User: What surface does this nanobody cover on its target, the DUF4180 domain-containing protein from Devosia ginsengisoli?

Target: MIVVPVSRLAPGFLDLSTRIAGEVFQKMEQYSRRLVIQGDIAVEVAASKALHDFVYETNRRGHHLFVPDHESLIARLG

Starting nanobody: DVQLQESGGGLVQAGGSLRLSCAASGSLLRADETGWWRQAPGKEREFVARIDFLFITELADSVKGRFTISIDSAENTLALQMNRLKPEDTAVYYCFARDGGDYWGQGTQVTVSS

This is the structural model for those sequences.
Amino acid sequence: MIVVPVSRLAPGFLDLSTRIAGEVFQKMEQYSRRLVIQGDIAVEVAASKALHDFVYETNRRGHHLFVPDHESLIARLG
Amino acid sequence: DVQLQESGGGLVQAGGSLRLSCAASGSLLRADETGWWRQAPGKEREFVARIDFLFITELADSVKGRFTISIDSAENTLALQMNRLKPEDTAVYYCFARDGGDYWGQGTQVTVSS
């Protein structure tokens, strides 16, 4: 499991039209690694239906995760 | 074989900004690493910034808070935004990519006058 603070990700990661997020998630699937993106992205999610739907579906499946903070990650894993 | 071409260098006063760009012949999204290094006269080439395999960014301590690295996926270019430039930032800046091998650009000169 790899936990990445959203602030460490390259600019444009949360803009799905850049294809950056798609490439990262595909790499994680290829190497059988679980990815957790940690940080507050509420503004970005509110501004983009595509991002909202992607985050919702990612969390619904529960393999890769978007969480707002470490406490939420621990609660989700438990 | 990946070819890299830098642009955007020049002369700027201290406190000013420049934006470097690096056009690549291969996909920057699929690279193992992309980044910027610099070499001042009489010094060894030193790390400035990179985007790794997972699109995690890293910057050298000397440029944190002043420089930003990014990829424009539509144009397939690597960029380095340099703000609050200092005379110590004067160097030749090289674009770097690792994609099955290590590839370097020809370099672009950045000169920061006091």

Expert: It covers a largely hydrophobic patch that includes target Val4, Ala10, Pro11, Ile20, Val24, Met28 and Tyr31, bordered by charged residues. The binder's CDR2 lies across it, pairing its backbone with target Arg8 and Ala10, while CDR1 reaches target Arg19 and Lys27. Numbering is sequential along each chain and follows no antibody scheme. All structures here are computed models, and the effects on binding are predicted from them, not measured.

User: What happens to the binder with leucine in place of Arg30 and histidine in place of Ile56?

Expert: It is expected to be a much weaker binder than the start. In CDR1, Arg30 only grazes target Glu23 and Lys27, while Ile56 in CDR2 rests against target Val4 and Arg8. The new design has no reliable placement on the target, and neither edit can be singled out.

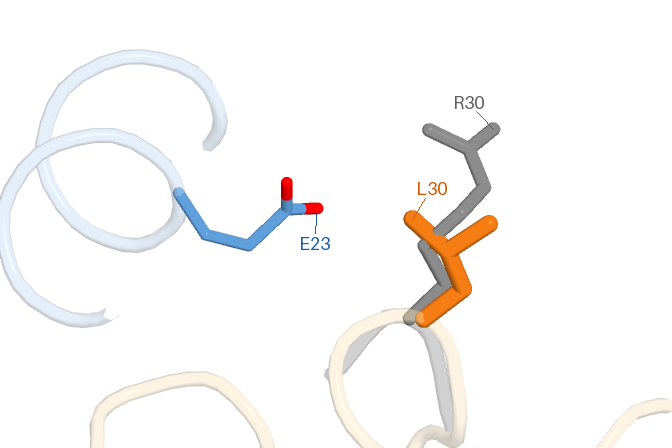
Leucine (orange) in place of Arg30 (gray), overlaid on the earlier pose, with target Glu23 (blue). These views use one predicted model apiece and draw its polar contacts as dashes; the text follows the consensus of the predictions, so the two can differ.

User: And methionine in place of Leu29?

Expert: A much weaker binder is expected. Leu29, in CDR1, lies against target Arg19 and hydrogen-bonds through its backbone to target Lys27. With methionine the pose is uncertain. Both side chains are hydrophobic, so leucine's compact, branched shape may matter.

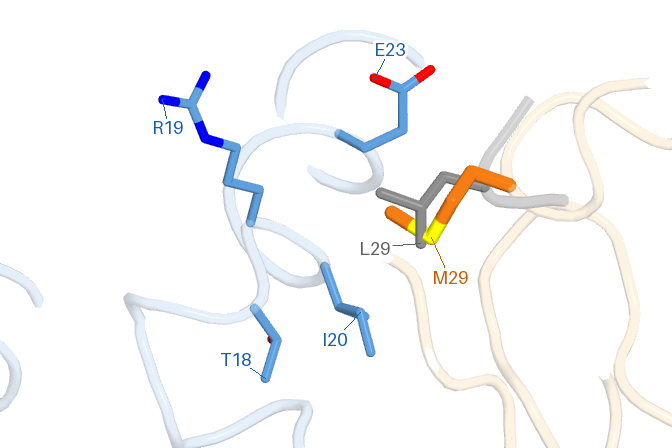
Methionine in place of Leu29, with target Thr18, Arg19, Ile20 and Glu23.

User: What about glutamate in place of Leu29 with tryptophan in place of Ile56?

Expert: This design is also expected to be a much weaker binder. No dependable pose shows what becomes of the contacts with target Arg19, Val4 and Arg8. The added charge, the added bulk or both could be responsible.

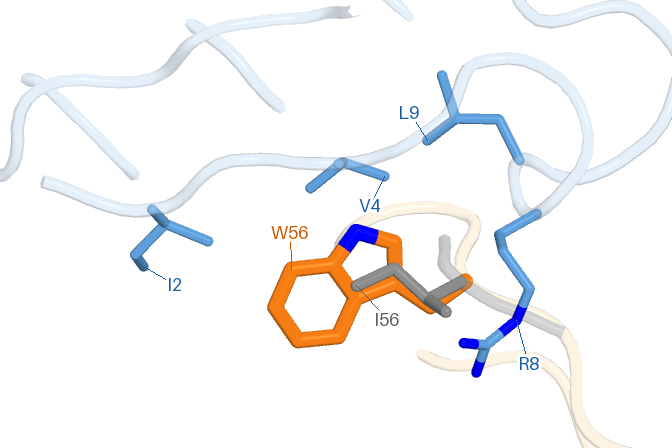
Tryptophan in place of Ile56, overlaid on the earlier pose, with target Ile2, Val4, Arg8 and Leu9.

User: How does glutamate in place of Thr57 fare?

Expert: It is expected to make a weaker binder. Thr57, in CDR2, hydrogen-bonds with target Arg8 through both backbone and side chain, and touches target Ala10. Glutamate may be too long for this spot, though its contacts cannot be assigned with confidence.

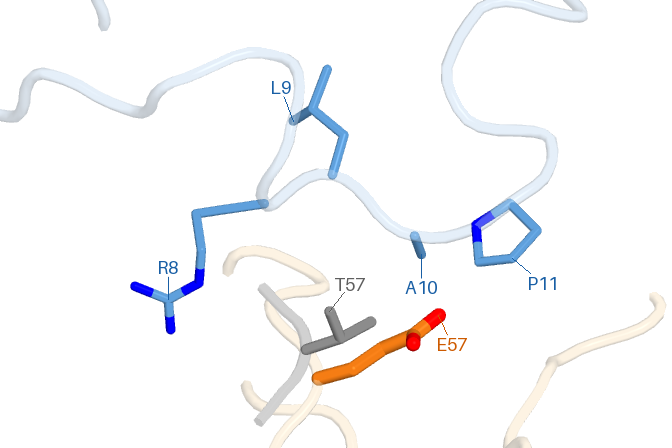
Glutamate in place of Thr57, with target Arg8 through Pro11.

User: What does lysine in place of Arg30 do?

Expert: The design is expected to be a stronger binder and becomes the running best. Where arginine only brushes the target, lysine settles against target Glu23 and forms a salt bridge. Both are positive, so the gain may reflect a better fit of lysine's smaller tip.

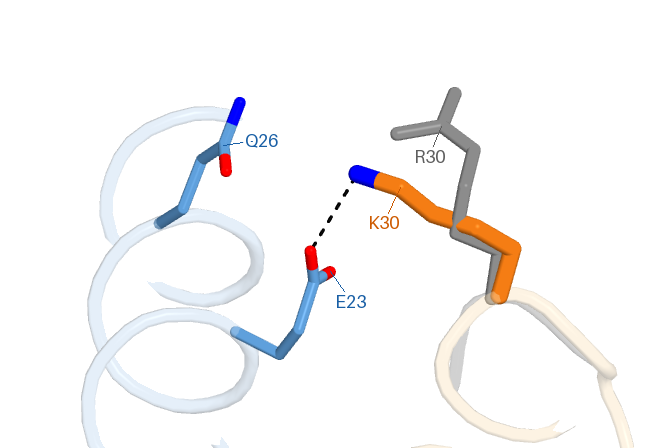
Lysine in place of Arg30, with target Glu23 and Gln26.

User: Keeping Lys30, what about isoleucine in place of Phe53 and histidine in place of Ile56?

Expert: Against the running best, this is expected to be a much weaker binder, and its pose is unresolved. In CDR2, it removes the aromatic ring that meets target Tyr31 and puts a more polar side chain by target Val4. Either could be costly.

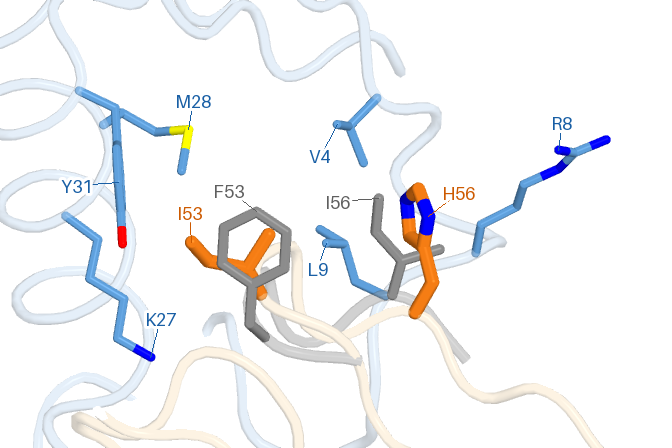
Isoleucine in place of Phe53 and histidine in place of Ile56, with target Val4, Arg8, Lys27 and Tyr31.

User: And glutamine in place of Phe55?

Expert: The expectation is a weaker binder. Phe55, in CDR2, nestles among target Ala10, Ile20, Glu23 and Val24. Glutamine keeps the backbone hydrogen bond to Ala10 but packs against only Ile20 and Val24, and binder Lys30 loses its packing against Glu23. A polar amide probably fills this hydrophobic site less well than the ring.

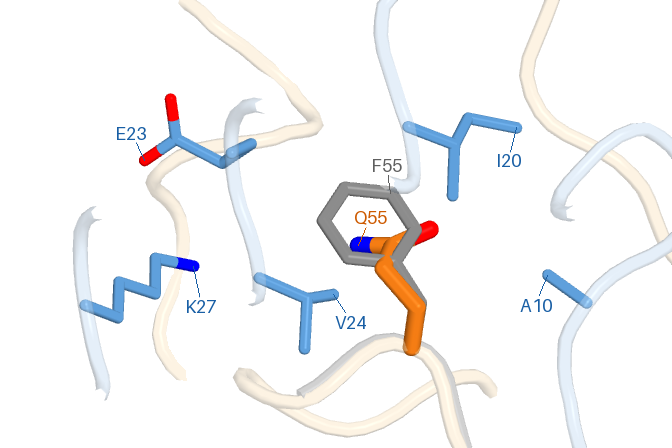
Glutamine in place of Phe55, with target Ala10, Ile20, Glu23 and Val24.

User: What comes of valine in place of Ile51 with tryptophan in place of Phe55?

Expert: That pair is expected to give a much weaker binder. Both original CDR2 residues touch target Ala10, and the edited design finds no convincing placement. Tryptophan may crowd the site, or valine may fall short of the target.

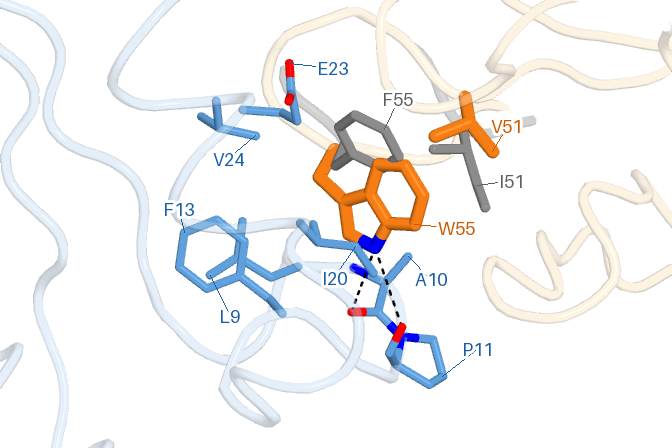
Valine in place of Ile51 and tryptophan in place of Phe55, with target Ala10, Ile20, Glu23 and Val24.

User: How about tryptophan in place of Ile56 and alanine in place of Thr57?

Expert: A much weaker binder is expected here too, with no trustworthy pose. Tryptophan could be too bulky beside target Val4 and Arg8, and alanine offers target Ala10 less surface, but their effects cannot be separated.

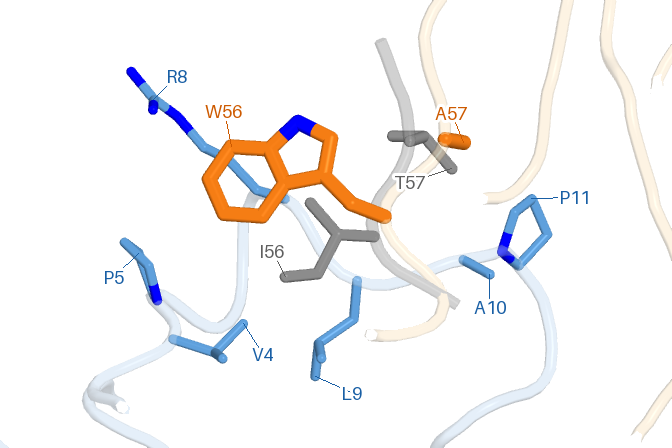
Tryptophan in place of Ile56 and alanine in place of Thr57, with target Val4, Arg8 and Ala10.

User: What about arginine in place of Lys30 together with arginine in place of Thr57?

Expert: This is expected to be a weaker binder. Arg30 here keeps both the packing and the salt bridge with target Glu23. Arg57 retains the backbone pairing with target Arg8, loses threonine's other hydrogen bonds, and leans on target Pro11 instead of Ala10. The contacts change at position 57, but undoing the lysine edit may also contribute.

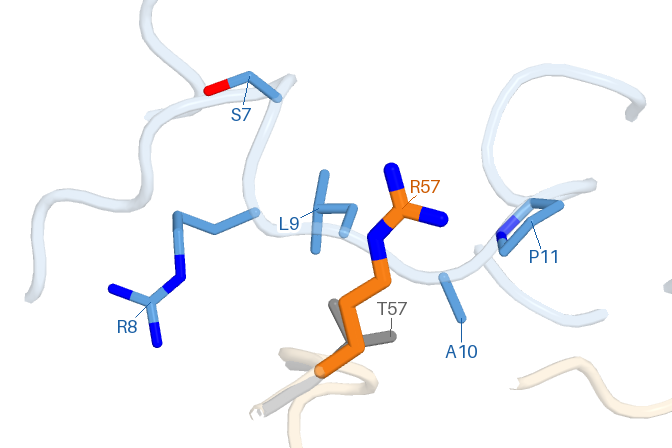
Arginine in place of Thr57, with target Ser7 through Pro11.

User: And arginine in place of Lys30 with valine in place of Thr34?

Expert: Again the design is expected to be a weaker binder. Arg30 forms the salt bridge with target Glu23 without lysine's packing, while position 34 in CDR1 makes no consistent target contact either way. The salt bridge alone seems not to explain lysine's advantage, although an indirect effect of valine remains possible.

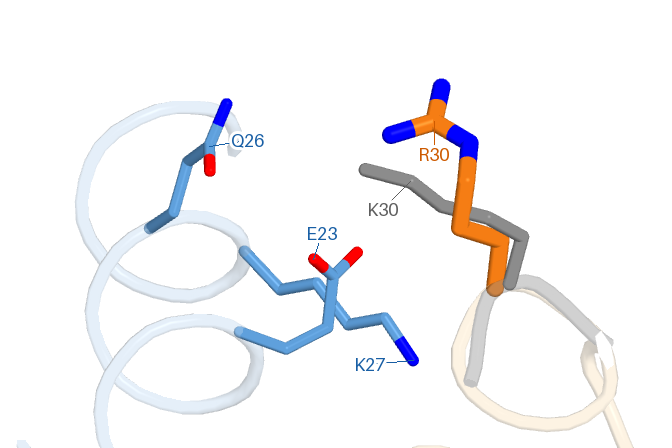
Arginine in place of Lys30, with target Glu23, Gln26 and Lys27.

User: What happens with tyrosine in place of Phe55 and leucine in place of Ile56?

Expert: The result is expected to be a much weaker binder, with no clear pose. One edit adds a hydroxyl to the ring by target Ile20 and Val24, and the other moves a branch point by target Val4. Such modest changes suggest that at least one site is very selective.

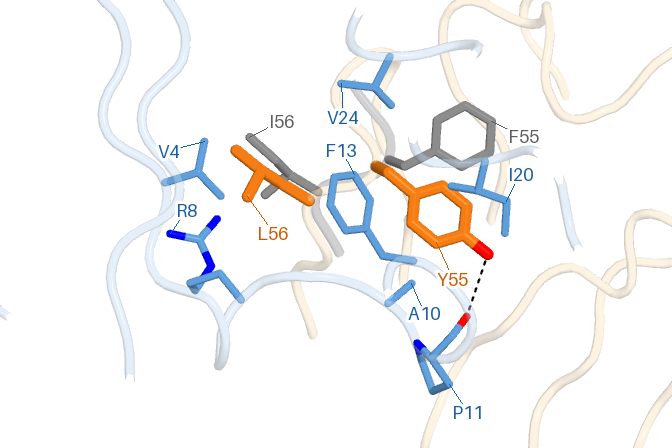
Tyrosine in place of Phe55 and leucine in place of Ile56, with target Val4, Arg8, Ile20 and Val24.

User: How about methionine in place of Lys30 and methionine in place of Phe55?

Expert: Together they are expected to make a much weaker binder. Uncharged Met30 loses the salt bridge and hardly reaches target Glu23. Met55 keeps the backbone bond to target Ala10 and still meets target Ile20 and Val24, but no longer packs against Ala10 or Glu23. Both losses plausibly count.

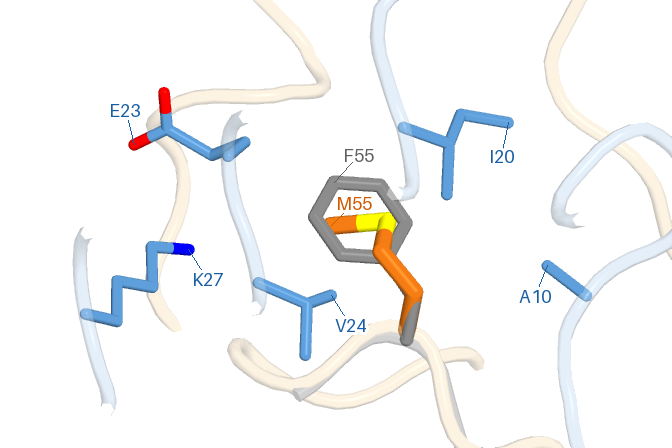
Methionine in place of Phe55, with target Ala10, Ile20, Glu23 and Val24.

User: And isoleucine in place of Leu54 with valine in place of Thr57?

Expert: This design is expected to be a stronger binder, so both edits join Lys30 in the running best. In CDR2, Ile54 touches target Met28 as leucine does. Val57 keeps the backbone pairing with target Arg8 and the contact with target Ala10, while giving up threonine's other hydrogen bonds. No new contact explains the gain, which could come from either edit; a nonpolar side chain of threonine's shape may simply suit Ala10.

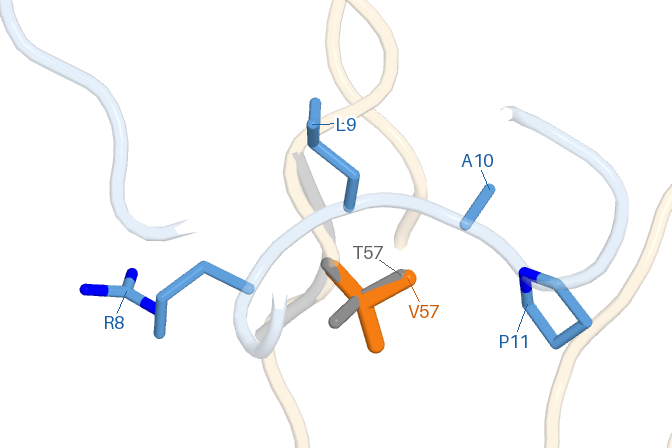
Valine in place of Thr57, with target Arg8 through Pro11.

User: From there, what does arginine in place of Val57 do?

Expert: It is expected to yield a much weaker binder. Arginine keeps valine's contacts, adds a hydrogen bond to the backbone of target Ser7 and touches target Leu9 and Pro11, yet binder Phe55 loses its contact with target Glu23. The long side chain may unsettle CDR2, outweighing what it adds.

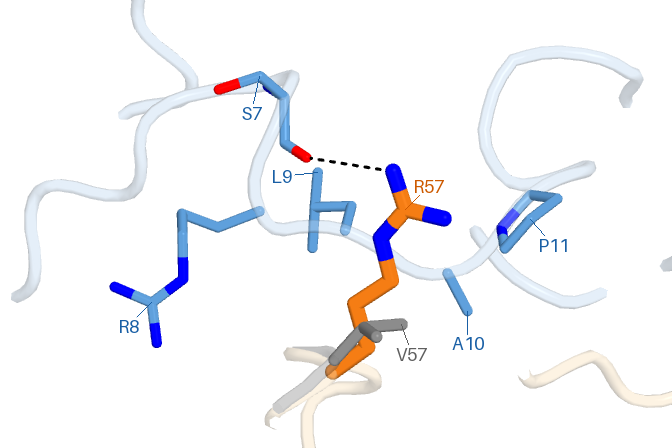
Arginine in place of Val57, with target Ser7 through Pro11.

User: What about tyrosine in place of Leu29?

Expert: Compared with the running best, a much weaker binder is expected. The larger ring may not fit where leucine meets target Arg19, though the pose is too uncertain to show this.

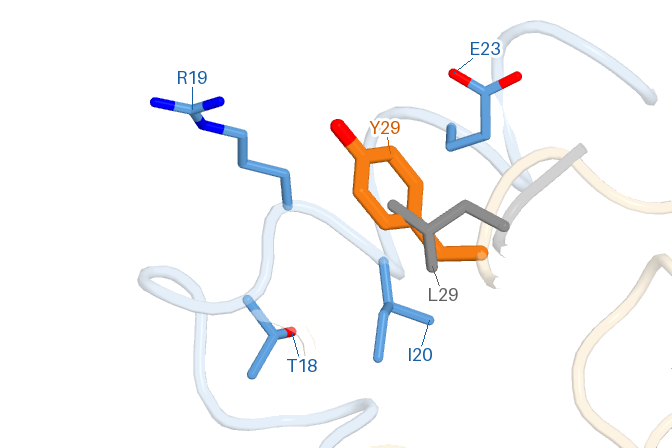
Tyrosine in place of Leu29, with target Thr18, Arg19, Ile20 and Glu23.

User: Which design is best overall?

Expert: The one with lysine in place of Arg30, isoleucine in place of Leu54 and valine in place of Thr57. It is expected to be a much stronger binder than the start, and its interface is modelled with confidence.

Its sequence: DVQLQESGGGLVQAGGSLRLSCAASGSLLKADETGWWRQAPGKEREFVARIDFIFIVELADSVKGRFTISIDSAENTLALQMNRLKPEDTAVYYCFARDGGDYWGQGTQVTVSS

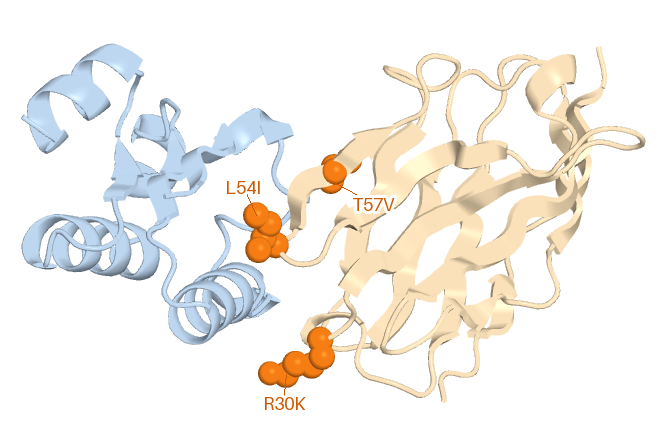
The whole final complex, with the target pale blue, the binder pale orange and the side chains that differ from the start as orange spheres.

User: So what does this target want from a binder?

Expert: The predictions favor a closely fitted hydrophobic CDR2 whose backbone pairs with target Arg8 and Ala10. That means phenylalanine at binder position 55, against target Ile20 and Val24, and a small branched residue at 57, with valine favored in combination with Ile54. Binder Ile51, Phe53 and Ile56 cover target Ala10, Tyr31 and Val4 respectively and look worth keeping, though they change only in paired edits. In CDR1, the predictions favor Leu29 against target Arg19 and Lys30 against target Glu23. The binder's unedited framework residues Ser70 and Ser73 add contacts with target Pro11 and Thr18.

The same predictions argue against long, charged side chains at binder position 57, against replacing Leu29 or Phe55, and against assuming that a similar side chain or an extra contact improves the fit.